The target was a bacterial GAD-related domain-containing protein, or possibly one domain of it. Its binding site combined strands bearing both hydrophobic and charged side chains, a mostly hydrophobic helix and a few loop residues.

Target sequence: MLKDFTKVADMLQEVIEKYKEQVPAELLQIWQEDGLGAFLDGYLKVINPDDYLELLQDSYFRGDVAFPMFITAFGDIITWEKNEFVGIVKYNLQDCDIILKKFKIFSSVFR

The starting minibinder, 64 residues long: EDLLEIIEKLKKREKKNDPEMGKRFEVMEKAMKSAKSPKERILILTDPKYRENLRVMAEWLDEQ

The two are predicted to dock like this:
């Protein structure tokens, strides 16, 4: 369970079933245990991927291999890409970056 | 592996190979050690100041 999580709703079970084989196990656990909401003082928000996939696919050159996991308070999307790395798509800067190759290392800082 | 451990290893490696990159890892290490909350650590990881550091770290992780 995430520390400081402000829950808005459960993640839809149909969304969990649809994406369970495409996401890091740690994100799947967050969906099951915490749901939709904000954490880290509102800096990160757990989102429903179905609400952001079209935007990501239309706006990002790796959109076809990028999965939206979180949004930041600045409206940037934190992605799981190629089933391999954590990225960030920064819409105000029209830019993107690689953050880390392992979701587990990235998520370790949530605690 | 611990995030700080990765940063420290790359600081030491890059001081030998690319001193400018070594300085960047020294700055990143100091920032991460000074972070007092998960939010502060995530802000470092999403800060464009550390873009090159994170690229080098990702490449290093691929090599392991």
């Amino acid at each position: 369970m995430l520390k400081d999580f402000t829950k808005v709703a459960d993640m839809l079970q149909e969304v969990i079933e649809k994406y369970k084989e495409q996401v890091p196990a740690e994100l799947l656990q967050i969906w099951q245990e915490d749901g939709l909401g904000a954490f880290l003082d509102g800096y990160l928000k757990v989102i429903n991927p179905d609400d952001y996939l079209e935007l990501l696919q239309d706006s990002y050159f790796r959109g076809d291999v990028a999965f939206p996991m979180f949004i930041t308070a600045f409206g940037d999307i934190i992605t799981w890409e190629k089933n391999e790395f954590v990225g960030i798509v920064k819409y105000n800067l029209q830019d993107c970056d690689i953050i880390l190759k392992k979701f587990k290392i990235f998520s370790s800082v949530f605690r | 592996e611990d995030l700080l451990e990765i940063i420290e290893k790359l600081k030491k490696r890059e001081k030998k190979n690319d001193p400018e990159m070594g300085k960047r890892f020294e700055v990143m290490e100091k920032a991460m050690k000074s972070a007092k909350s998960p939010k502060e650590r995530i802000l470092i990881l999403t800060d464009p100041k550390y873009r090159e550091n994170l690229r080098v770290m990702a490449e290093w992780l691929d090599e392991q």

All structures and binding effects described here were computed, and none was measured in a laboratory.

## Variant 1: Leu54

The first variant put asparagine in place of Leu54, which lay in the binder's fourth helix against target Ile99. It was predicted to bind better and became the working design. Asparagine still touched Ile99, and binder Leu45 lost contact with target Val109, so the contacts did not explain the gain.

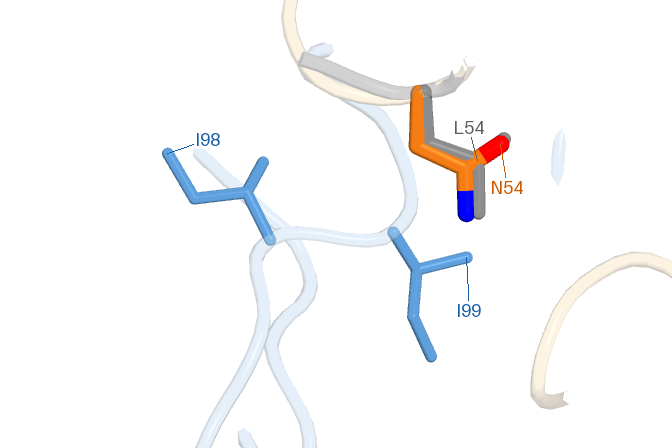
Asparagine in place of Leu54 near target Ile98 and Ile99, with the old side chain gray, the new one orange and target residues blue. Here and below, any dashes link polar atoms that lie close in one sampled model; only those that persist from model to model count as bonds in the text.

## Variant 2: Thr46

Methionine went in place of Thr46, a third-helix residue that touched target Ile88, hydrogen-bonded to Tyr43 and made a backbone hydrogen bond with Lys90. Predicted binding was worse. Methionine traded those partners for target Ile78, Ile99 and Phe106, and this hydrophobic packing apparently did not repay the lost polar contacts.

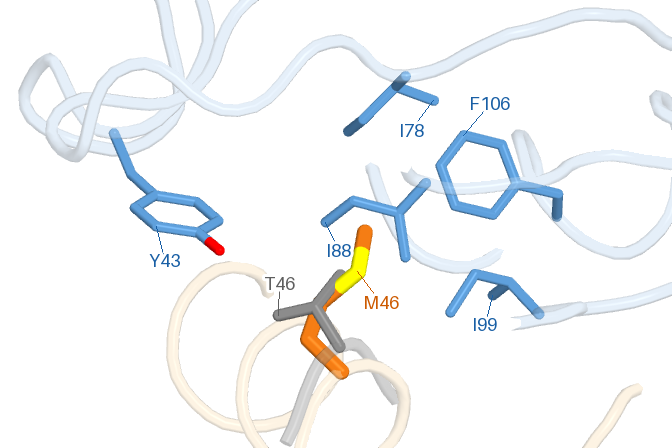
Methionine in place of Thr46 among target Tyr43, Ile78, Ile88, Ile99 and Phe106.

## Variant 3: Lys39 and Asp47

This variant had glutamate in place of Lys39 and serine in place of Asp47. Third-helix Lys39 had touched target Leu40 and Tyr43 and formed a salt bridge with Asp41, while loop residue Asp47 only grazed target Lys90. The pair was predicted to bind more weakly. Glu39 kept the packing but faced Asp41 with a like charge, and Ser47 had no stable contact. Repulsion was a plausible cause, though neither substitution was tried alone.

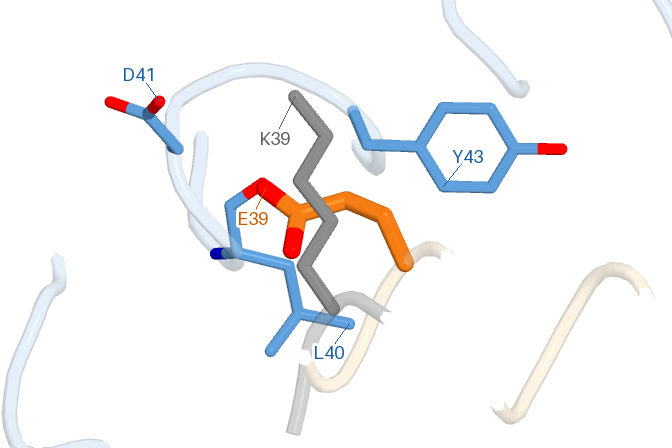
Glutamate in place of Lys39 beside target Leu40, Asp41 and Tyr43.

## Variant 4: Ala58

Next came tryptophan in place of Ala58, a fourth-helix residue touching only target Lys101. Predicted binding was about the same, so alanine stayed. The ring also reached target Phe85, Ile98 and Leu100, but the cost of accommodating its bulk may have cancelled the extra packing.

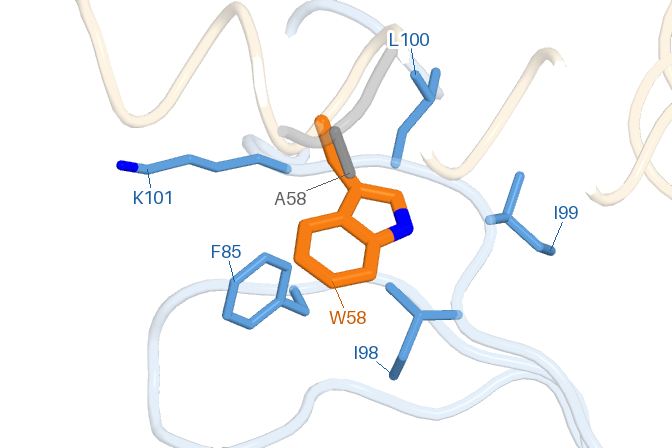
Tryptophan in place of Ala58 near target Phe85, Ile98, Leu100 and Lys101.

## Variant 5: Arg41

In the third helix, tryptophan went in place of Arg41, which rested on target Val109. This variant was predicted to bind far worse. No reliable bound arrangement emerged, leaving no new contacts to explain the result.

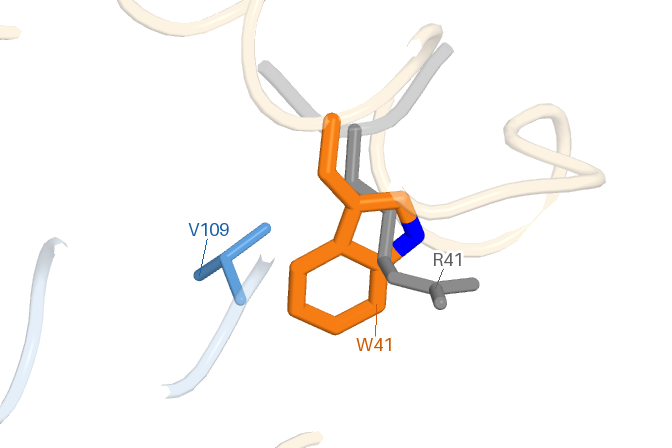
Tryptophan in place of Arg41 near target Val109, overlaid on the earlier design's pose.

## Variant 6: Ala58

Isoleucine was tried in place of Ala58, whose sole partner was still target Lys101. The result was predicted to bind far more tightly and became the working design. Isoleucine settled against target Ile98 and Leu100, while binder Leu3 gained target Ile105, Val109 and a backbone hydrogen bond with Ser108. A compact, branched side chain probably suited this hydrophobic strand surface, outweighing lost contacts with target Leu40 and the lost hydrogen bond to Tyr43.

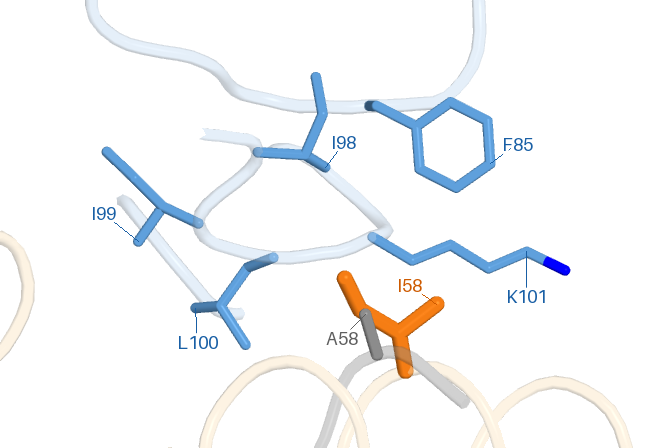
Isoleucine in place of Ala58 near target Phe85, Ile98, Leu100 and Lys101.

## Variant 7: Asp62

Glutamate went in place of Asp62, a fourth-helix residue that formed a salt bridge with target Lys101 and sat near the like-charged Glu84. Predicted binding was essentially unchanged, and the substitution was set aside. The bridge became a packing contact and Glu84 remained close. Binder Ile58 gained target Phe85, while binder Arg41 lost target Val109 and Arg111, perhaps an even trade.

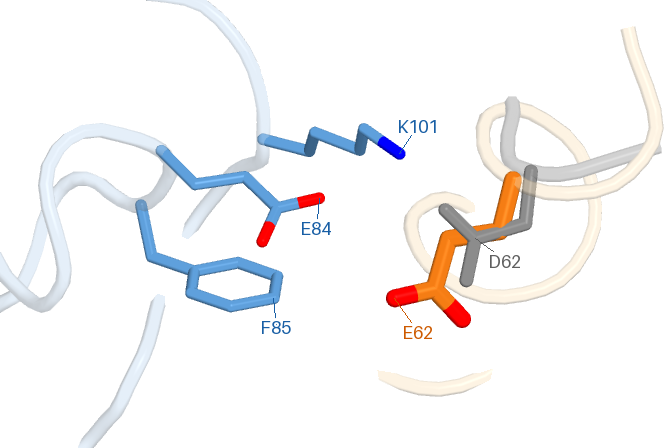
Glutamate in place of Asp62 beside target Glu84, Phe85 and Lys101.

## Variant 8: Pro38 and Asp62

This variant combined glycine in place of Pro38 with glutamate in place of Asp62. The third-helix proline had touched target Leu40 and Phe110, and the aspartate had paired with target Lys101. The combination was predicted to bind better, and both substitutions were carried forward.

Gly38 only brushed target Leu40, Val109 and Phe110. Glu62 again lay against Lys101 and binder Ile58 gained target Phe85, but this time binder Arg41 kept its contacts. Since glutamate alone had been neutral, glycine probably made the difference, by itself or in combination, perhaps by letting its helix settle more comfortably.

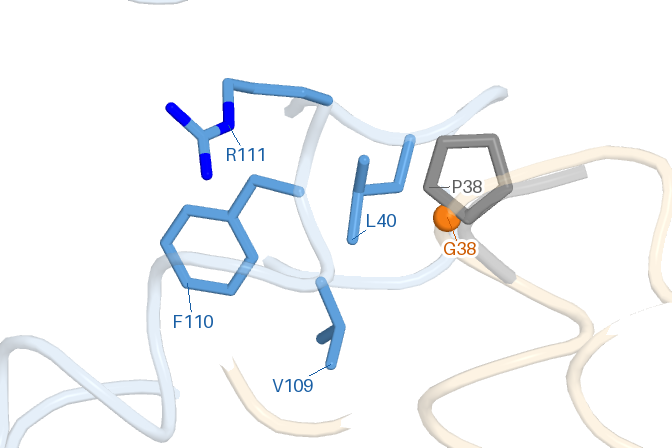
Glycine in place of Pro38 near target Leu40, Val109, Phe110 and Arg111.

## Variant 9: Ile58

Glutamate was put in place of Ile58, which now contacted target Phe85, Ile98, Leu100 and Lys101. Binding was predicted to be far weaker. Glutamate kept only Phe85, and binder Asn54 lost target Ile99. A carboxylate, costly to strip of water, was probably a poor match for this oily patch.

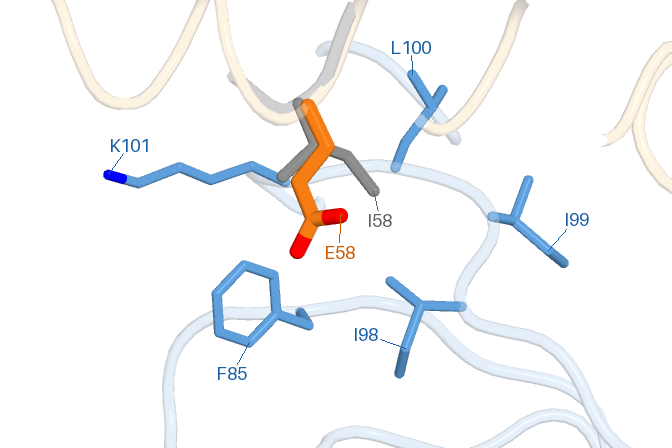
Glutamate in place of Ile58 near target Phe85, Ile98, Leu100 and Lys101.

## Variant 10: Leu61

In the fourth helix, tryptophan went in place of Leu61, which leaned on target Lys101 and Ile105. The variant was predicted to bind worse. The ring kept both partners and added target Lys102, but binder Leu3 lost target Leu100 and Ser108, and binder Ile6 lost Ile105. The added bulk may have displaced the binder's first helix.

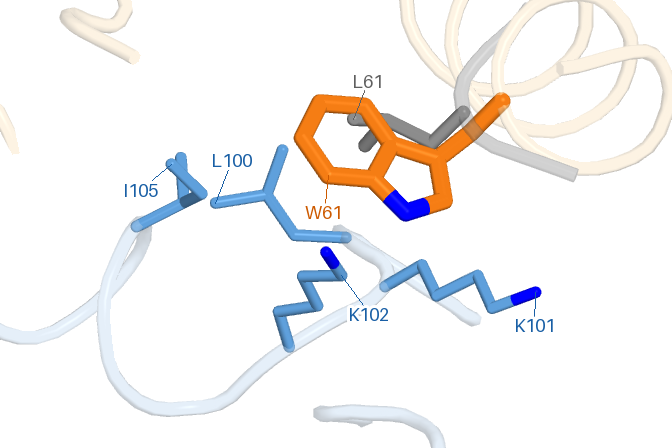
Tryptophan in place of Leu61 near target Leu100, Lys101, Lys102 and Ile105.

## Variant 11: Glu62

Tryptophan was also tried in place of Glu62, which touched target Lys101 near Glu84. Weaker binding was predicted. The ring lay against both, while binder Ile42 exchanged target Phe106 for Leu40 and Leu44. Losing a negative charge near the lysine may have cost more than relieving the repulsion gained.

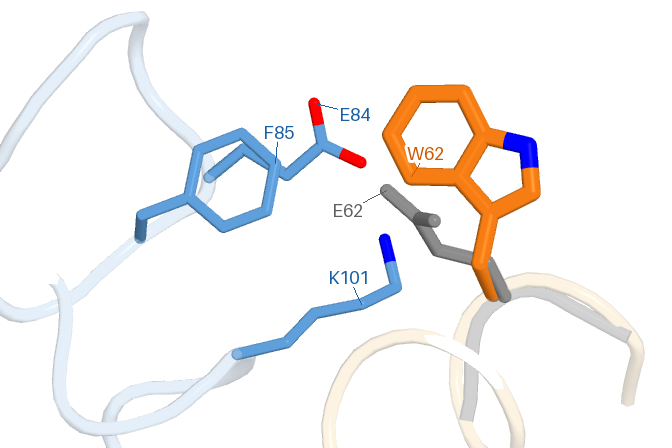
Tryptophan in place of Glu62 beside target Glu84, Phe85 and Lys101.

## Variant 12: Gly38

Phenylalanine went in place of Gly38, which had only skimmed target Leu40, Val109 and Phe110. This design was predicted to bind more weakly. The ring engaged all three, but binder Arg41 lost its hydrogen bond to the Val109 backbone, suggesting that bulk here disturbed the neighboring interaction.

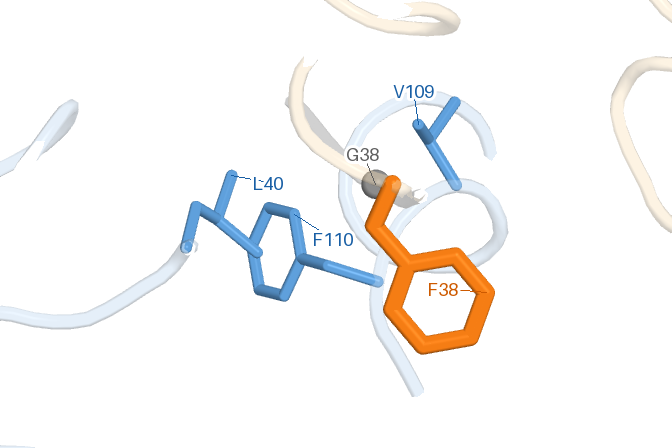
Phenylalanine in place of Gly38 near target Leu40, Val109 and Phe110.

## Variant 13: Thr46

Here glutamine stood in place of Thr46, which touched target Ile88 and Ile99 and made a backbone hydrogen bond with Lys90. It was predicted to bind about as well, and threonine stayed. Glutamine gave up Ile99 but added another hydrogen bond to Lys90, apparently a balanced exchange.

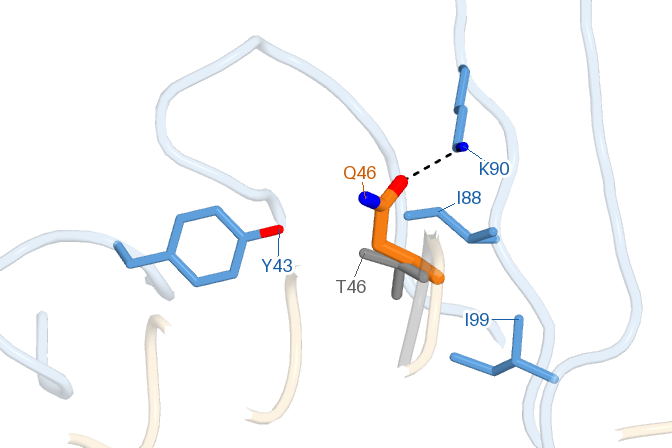
Glutamine in place of Thr46 among target Tyr43, Ile88, Lys90 and Ile99.

## Variant 14: Glu62

Tyrosine went in place of Glu62, the neighbor of target Glu84 and Lys101. The prediction was for worse binding. Tyrosine hydrogen-bonded to Glu84 and touched target Phe85 and Lys101, but as with tryptophan, these contacts may not have made up for the missing charge.

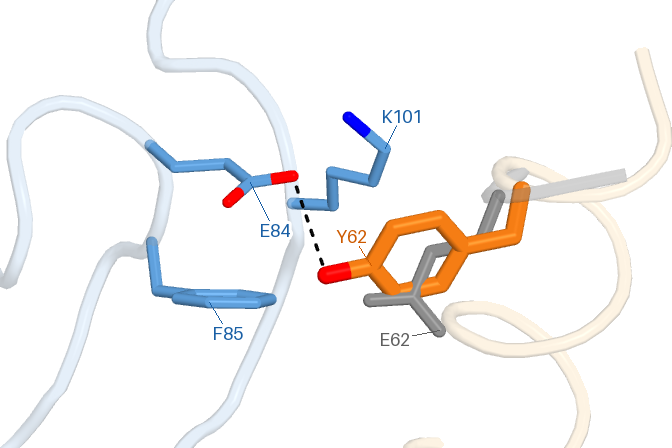
Tyrosine in place of Glu62 beside target Glu84, Phe85 and Lys101.

## Variant 15: Ile58

This variant had leucine in place of Ile58, which sat against target Phe85, Ile98, Leu100 and Lys101. It was predicted to bind worse. Leucine reached the same partners, but binder Asn54 lost target Ile99. With size and hydrophobicity so similar, the position of the branch probably mattered.

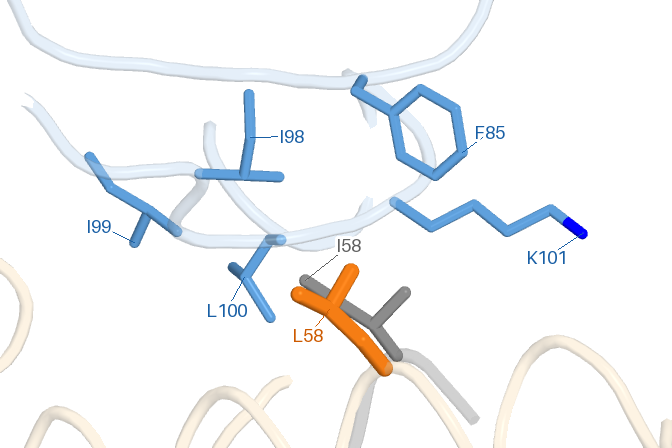
Leucine in place of Ile58 near target Phe85, Ile98, Ile99, Leu100 and Lys101.

## Variant 16: Asn54 and Ile58

Leucine in place of Asn54, which touched target Ile99, came with serine in place of Ile58, which covered the adjoining hydrophobic patch. Together they were predicted to bind far worse. Leu54 added target Leu100, while Ser58 held only target Lys101, with a hydrogen bond to its backbone. Binder Leu3 also lost contacts. Uncovering the patch probably hurt, although leucine had already fared worse than asparagine at 54.

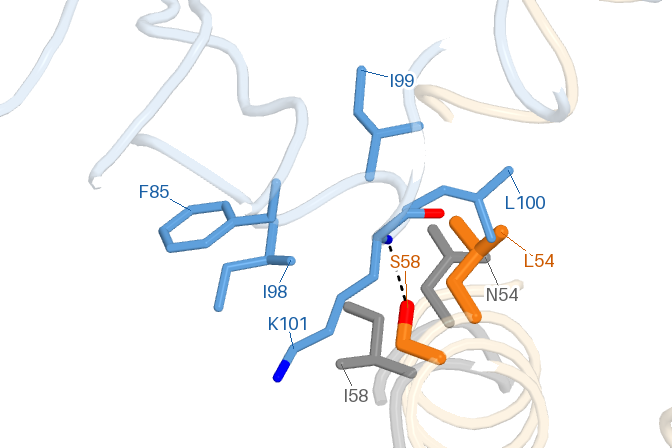
Leucine in place of Asn54 and serine in place of Ile58 near target Phe85 and Ile98 through Lys101.

## Variant 17: Arg51 and Ile58

Valine in place of Arg51 was paired with leucine in place of Ile58. The fourth-helix arginine had formed salt bridges with target Asp95 and Asp97, while isoleucine occupied the hydrophobic patch. Far weaker binding was predicted. Valine scarcely reached Asp97, and leucine kept isoleucine's partners. Because leucine alone had cost less, the lost salt bridges probably deepened the drop.

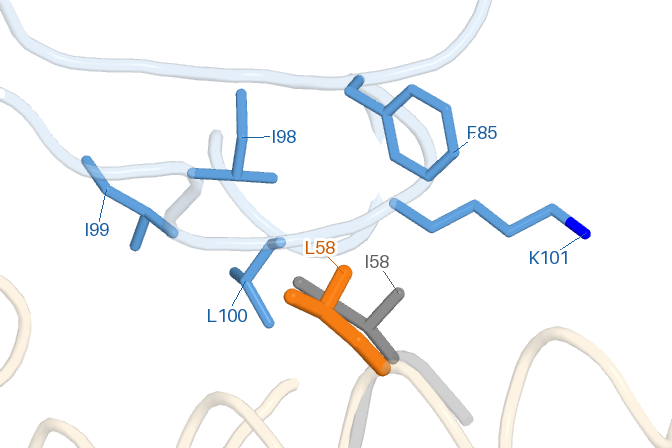
Leucine in place of Ile58 near target Phe85 and Ile98 through Lys101.

## The resulting design

Variant 8 was the best overall, carrying Gly38, Asn54, Ile58 and Glu62. It had a confidently modelled interface and was predicted to bind far better than the start.

Its sequence: EDLLEIIEKLKKREKKNDPEMGKRFEVMEKAMKSAKSGKERILILTDPKYRENNRVMIEWLEEQ

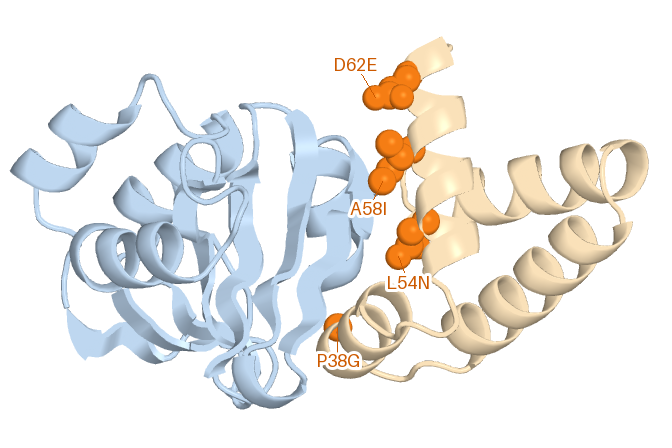
The final complex, with the target pale blue, the binder pale orange and side chains that differ from the start as orange spheres.

The predictions favored isoleucine at binder position 58, against target Phe85, Ile98 and Leu100, over smaller, charged, bulkier or differently branched residues. They also favored arginine at 41, bonded to the backbone of target Val109 and Arg111, and asparagine over leucine at 54. Paired substitutions gave less direct support for arginine at 51, facing the target's aspartates, and lysine at 39. Binder Leu3, Ile6, Ile42 and Leu45 covered the target's hydrophobic helix, though they were never varied.

Elsewhere the predictions preferred glycine at 38, a polar threonine or glutamine over methionine at 46, leucine at 61 and an acidic residue at 62. They argued against large aromatics at 38, 41, 61 and 62, even where a ring added contacts.